Editing a minibinder against ScpB

The target is the bacterial SMC-Scp complex subunit ScpB: MEREKIKLIIEVLLFTSHEPLTEKSLTEVLEGVDKESIKKALGELRKEYQEKRNLEIREVAGGYQIFTSPDYAPWIEKLHRTRPTKLSQAALETLAMVAYNQPVIRAEIESIRGVDVSGVLYTLLEKNLIKILGKKKVIGRPLLYGITDDFLKYFGLKDVSELPSVKEVKEMIPNRKSAKTSQKTQKSLRSSRALGALAVAKEEVSDETEEPKEEN

The starting binder is: MNILPALEVLEHEFEDVMRIIRRGDATPEERERIRRKLRWLDEKLADLGAKVGQMYEEAQRYGRIVRIGGMTLEEILEEIRDLRRRVRALM

Structure prediction before any mutation:
């Protein structure tokens, strides 16, 4: 099968998919096409999309997915303004607590936040941004929470290692005295403040809550 | 979307309420928290029950039996309704 046909098929699959597509799933669908050919076709397709700047193909949650470019967020927001889907600041802060401290129980989050988070956790669970990992072996057997692949898609992250460090997040906060945003976030840091600040910064650049925005 | 995990959270929150009640010595502050929690539980169980009920009616229209985590929609709906009855009995 020719490289150009492989690219067209992959593009159609990415367009129709509700989930990130892995190289494995692409290999299973594209019978008789080797992994190397699929990888090259993806790379060429991603480069072509980068040059257009209206849509992007990003690696997220271990797969590939089409996203809108952040440059077009103002028009996208106008189109969807009758149904704001943004997470509240409280929800973003709680979500960050889960992301950076998982596996974590409600009481631990409440200790940090100083408020009842039952309702926010339920909302995040409904949105499939967090999941139940099990129960902690202590009195009361409280539920343990962690993040989902939908969390990674929401923030346009390849994996958890792309979460920003606390230091990098401080540089992203608009009221910081740092001269400019520093380079890409330090991986693997787990801090509730870091994710909250990152989510605010990304919303200011490109805000389409139904389509994870991102820059890589 | 997350029907069984959502029900699990609501069941766990109700069990927390029951732990305080079973002590028999809830403070006025704890009693007020319990009242707020029971109202919240009632609201969320009503919402979840409505969602599952819609799914059940759609499945019935097409003659299908839908299972989630080994439970039929009817079984899930009965669990929701039973929990809601227990919540409302304390309100």

All structures and effects on binding described here are computed predictions, not laboratory measurements.

Step 1. Is the binder edit E13→A likely to hurt the interaction with the target? Prediction: Yes, severely. In the baseline, E13 on the binder's first helix forms a salt bridge with target R106. With alanine, the model finds no convincing placement for the binder, which suggests that this charge pair anchors the interface. E13 stays.

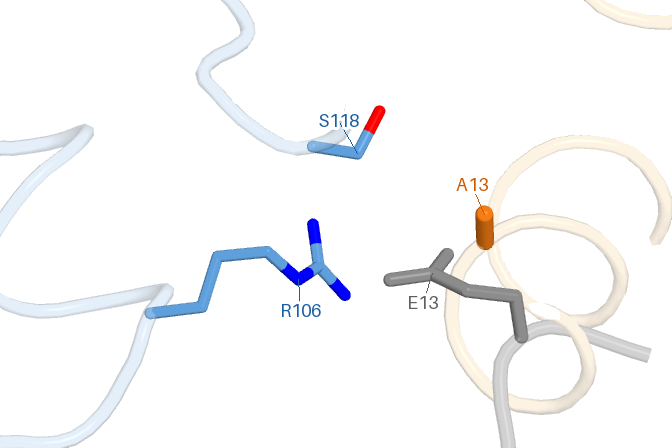
E13→A beside target R106 and S118, with the old side chain in gray, the new one in orange and target residues in blue. Here and below, any dashes link polar atoms that lie close in one sampled model; only those that persist from model to model count as bonds in the text.

Step 2. Does D25→E leave binding intact? Prediction: Yes, essentially untouched. Neither residue makes lasting contact with the target from this binder loop, so a longer side chain of the same charge probably has little to change. The baseline keeps D25.

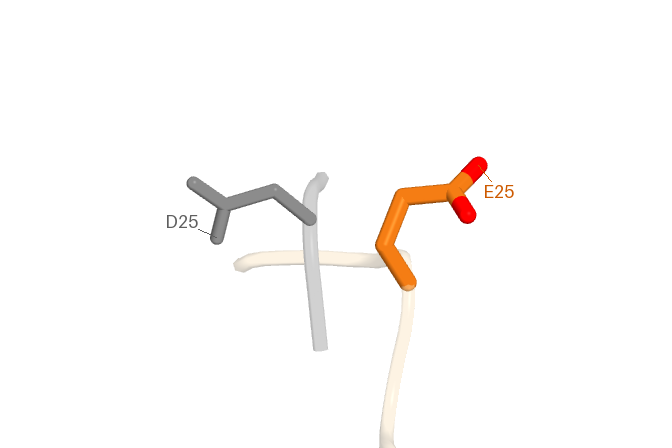
D25→E, with no target residue near enough to be drawn.

Step 3. Is the design a worse binder than the baseline after N2→S? Prediction: Yes, it binds worse. N2, in the binder's opening loop, hydrogen-bonds to target N128 and the backbone of target L125. Serine, probably too short to reach, holds neither, and a new contact between binder M1 and target E126 does not make up the loss. The edit is dropped.

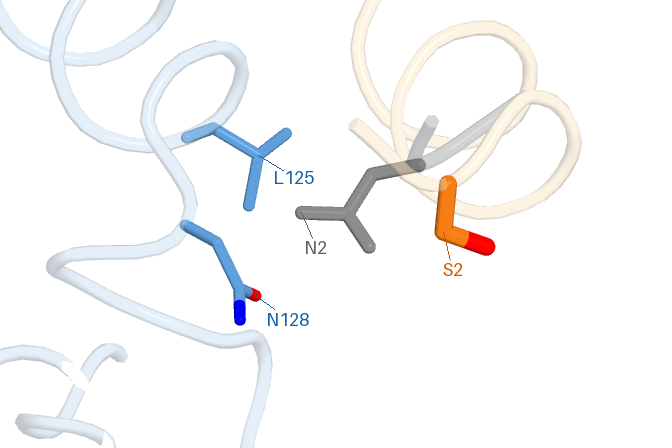
N2→S with target L125 and N128.

Step 4. How does N2→Q affect the bound state? Prediction: The bound state is stabilised. Glutamine keeps the hydrogen bonds of asparagine, adds another to the backbone of target I130, and rests against target L125 and N128. Its extra methylene seems to bring the same amide group within better reach of the target. Q2 enters the baseline.

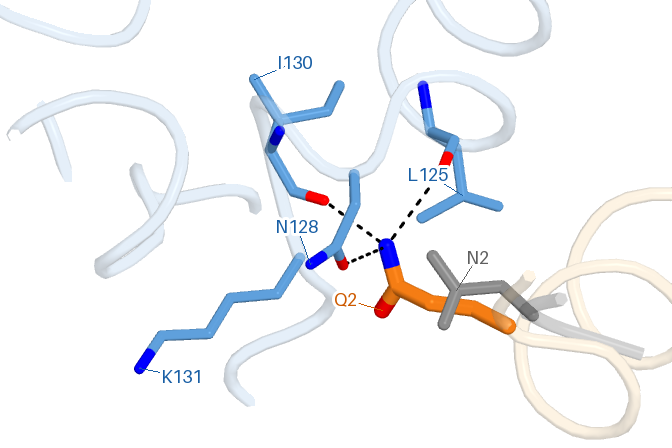
N2→Q with target L125, N128, I130 and K131.

Step 5. Consider W40→F. Does it raise, lower or preserve binding? Prediction: It lowers binding. W40, on the binder's second helix, lies against target G119 and Y122. Phenylalanine touches the same residues, so the contacts alone do not explain the loss, though its smaller ring may cover that surface less fully. W40 stays.

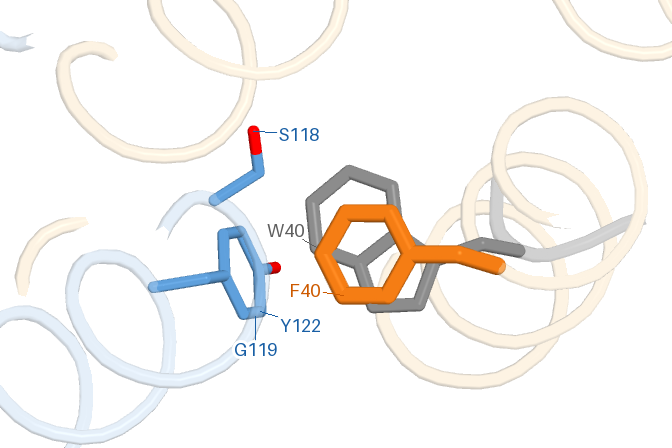
W40→F with target S118, G119 and Y122.

Step 6. Is binding preserved in the K44→R variant? Prediction: Yes, essentially preserved. From the binder's second helix, lysine and arginine both lean on target Y122. Each offers a long, positively charged side chain, and the aromatic ring appears to accept either. The baseline keeps K44.

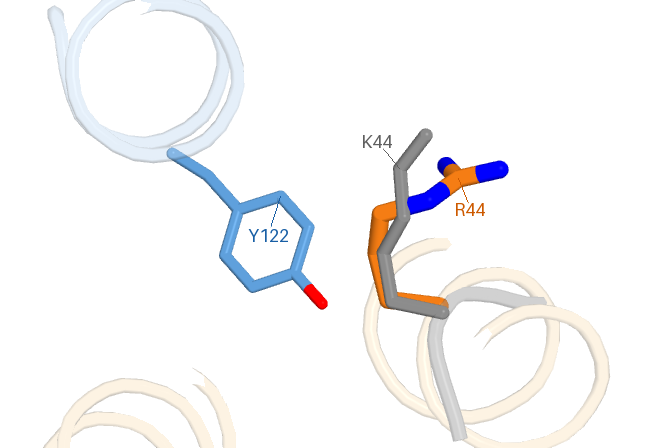
K44→R with target Y122.

Step 7. Is P5→L likely to hurt the interaction? Prediction: Yes, greatly. P5, early in the binder's first helix, sits against target L125, whereas the leucine variant has no dependable bound arrangement. Proline's compact ring may fit where leucine cannot, or its rigidity may shape the start of the helix. P5 stays.

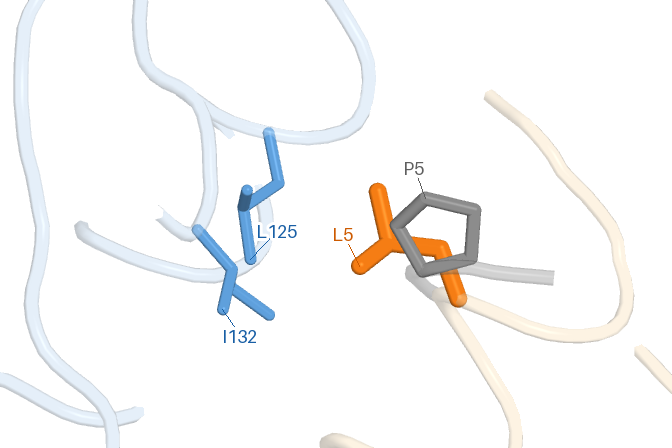
P5→L with target L125 and I132.

Step 8. Does A6→L leave binding intact? Prediction: Yes, and it improves it. Alanine on the binder's first helix touches only target Y122, while leucine also reaches target L125 and E126. The larger nonpolar side chain probably fills spare room along the target helix, outweighing the loss of contact between binder V9 and target Y122. L6 joins Q2 in the baseline.

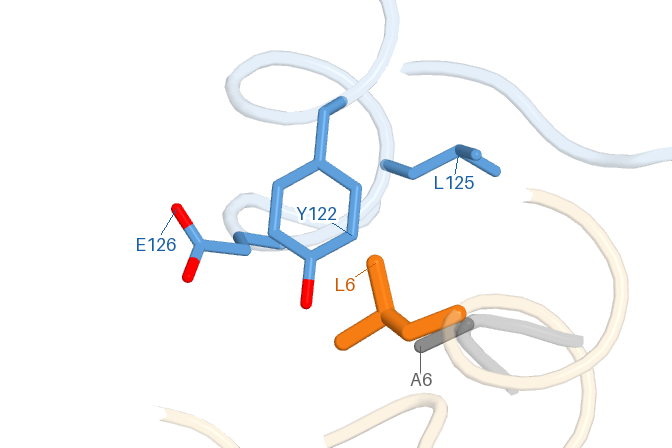
A6→L with target Y122, L125 and E126.

Step 9. Is the design a worse binder than the baseline after Q2→E? Prediction: Yes, it binds worse. Q2 hydrogen-bonds to target N128 and the backbone of target L125 and I130. Glutamate makes no stable contact, and binder V9 also loses touch with target L143. Although similar in size, glutamate is charged and cannot donate hydrogen bonds, which likely makes it a poor partner for backbone carbonyls. Q2 stays.

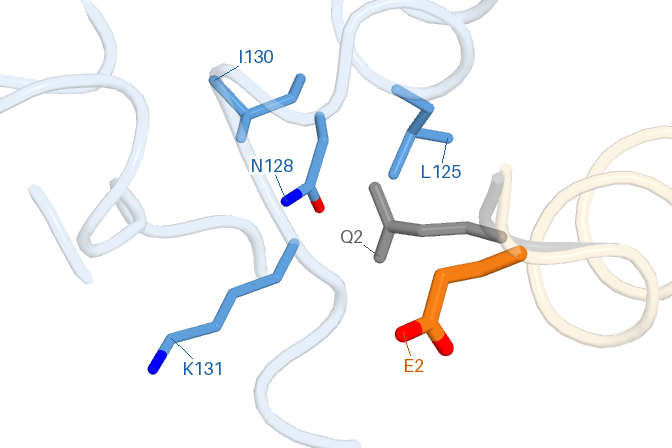
Q2→E with target L125, N128, I130 and K131.

Step 10. How would you characterise the impact of E43→S on the bound state? Prediction: The bound state is about the same. This position on the binder's second helix has no persistent target partner before or after the edit, which may be why removing its charge matters so little. The baseline keeps E43.

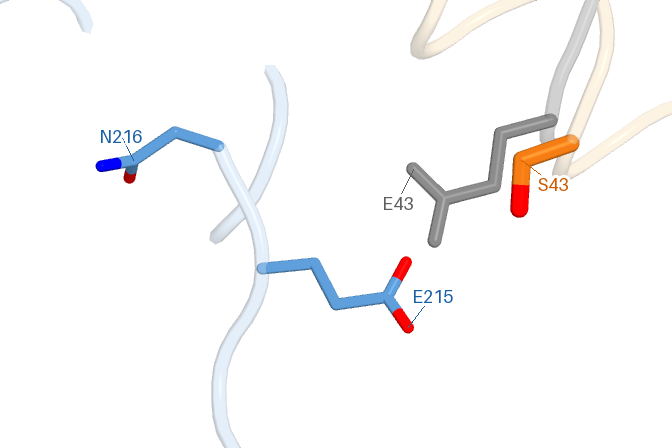
E43→S with target E215 and N216.

Step 11. Consider W40→Y. Does it raise, lower or preserve binding? Prediction: It lowers binding sharply. In this baseline W40 covers target S118, G119 and Y122, but with tyrosine the binder cannot be placed reliably. Together with step 5, this suggests that the patch favors tryptophan's broad double ring, and tyrosine's hydroxyl may add a further penalty. W40 stays.

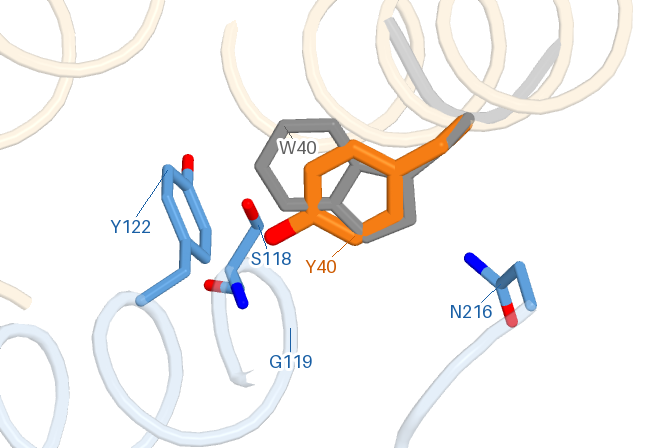
W40→Y, laid onto the earlier design's pose, with target S118, G119, Y122 and N216.

Step 12. Is binding preserved in the K51→L variant? Prediction: No, it is reduced. K51, on the binder's second helix, forms a salt bridge with target E126, while leucine finds no regular partner. Elsewhere, binder P5 and V9 gain contact with target I132 and Y122 respectively, and binder Q2 stops resting against target N128. The missing charge pair is the likeliest cause. K51 stays.

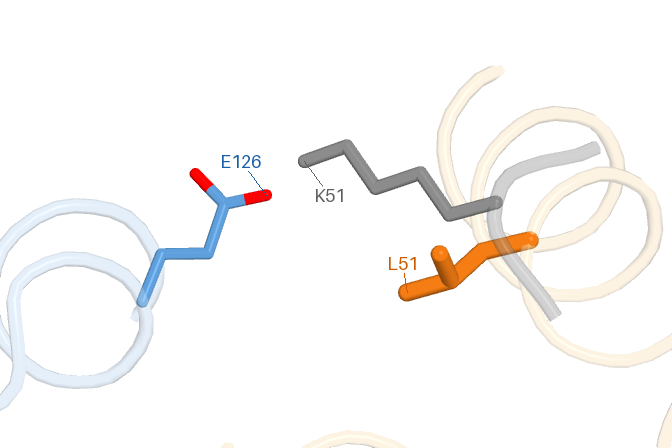
K51→L with target E126.

Step 13. Is P5→L likely to hurt the interaction now that the baseline carries L6? Prediction: Yes, severely again. Here P5 only grazes target I132, yet leucine once more leaves the binder without a credible docking position. So light a contact hardly explains the loss, hinting that proline matters for backbone shape or compactness. P5 stays.

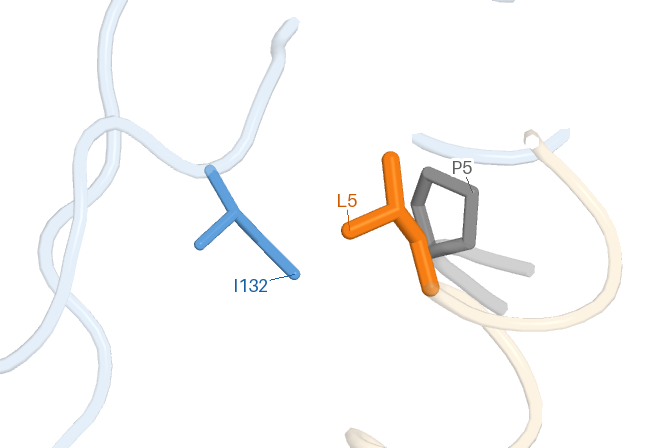
P5→L with target I132.

Step 14. Does V9→M leave binding intact? Prediction: Yes, and it improves it. Valine on the binder's first helix touches target L125 and L143. Methionine keeps L125 and trades L143 for target S118, L121 and Y122, its long, flexible chain apparently fitting this largely nonpolar surface better. Binder E13 now also lies against target R106, and binder R19 touches target G140 and hydrogen-bonds to its backbone, although binder Q2 loses its bonds to the target backbone. M9 enters the baseline.

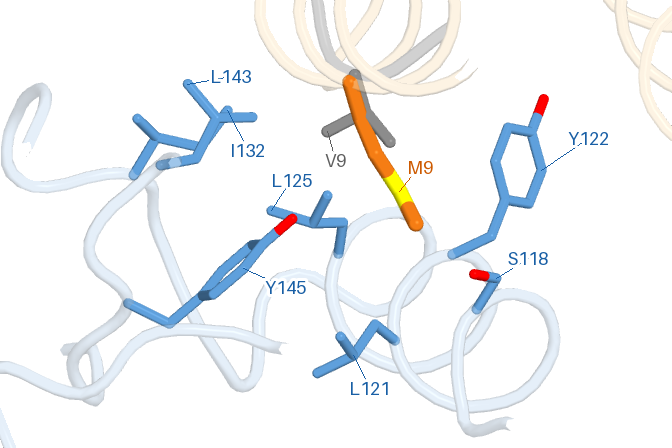
V9→M with target S118, L121, Y122, L125, I132, L143 and Y145.

Step 15. Is the design a worse binder than the baseline after L6→Y? Prediction: Yes, it binds far worse. L6 nestles against target Y122, L125 and E126, whereas tyrosine yields no trustworthy complex. Since leucine outperforms alanine here, the site seems to have room for a medium nonpolar side chain but not a bulky ring with a polar tip. L6 stays.

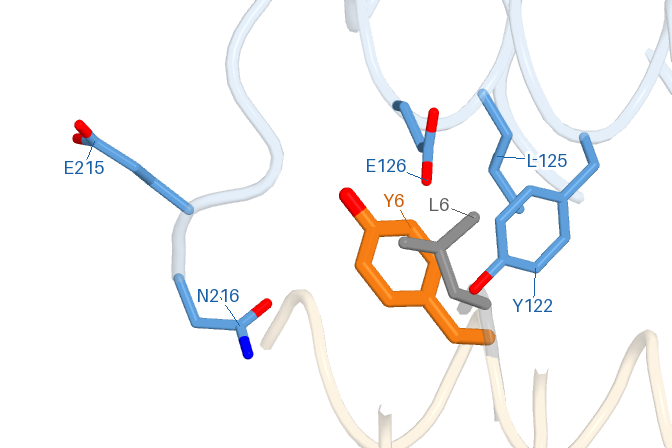
L6→Y with target Y122, L125, E126, E215 and N216.

The best design overall carries N2→Q, A6→L and V9→M, and is predicted to bind far better than the starting binder: MQILPLLEMLEHEFEDVMRIIRRGDATPEERERIRRKLRWLDEKLADLGAKVGQMYEEAQRYGRIVRIGGMTLEEILEEIRDLRRRVRALM

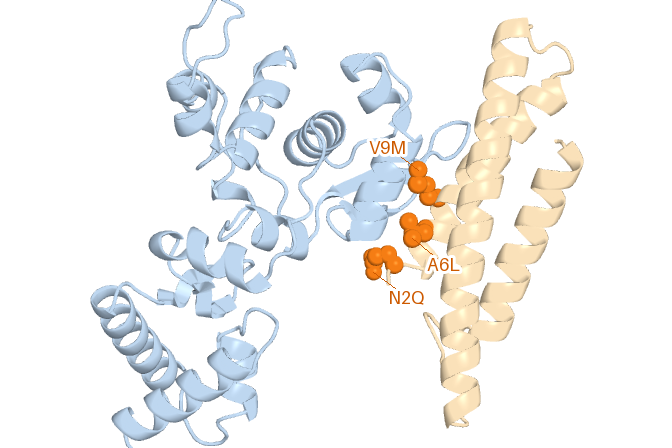
The final complex, with the target in pale blue, the binder in pale orange and the side chains that differ from the start as orange spheres.

What does this target want from a binder? The predictions favor well-fitted nonpolar side chains around target Y122 and L125: leucine at binder position 6, methionine at 9 and tryptophan at 40, with proline kept at 5. They also favor complementary charges, with binder E13 facing target R106 and binder K51 facing target E126. At binder position 2 they favor a neutral amide, preferably glutamine, beside target N128. Binder H12 and D16 also contact the target, at the R141–L143 stretch and R106 respectively, but no edit tests them.

The predictions disfavor removing the salt bridge at binder position 13 or 51, and placing serine or glutamate at 2, leucine at 5, tyrosine at 6 or a smaller aromatic ring at 40. The edits tried at binder positions 25, 43 and 44 make little predicted difference.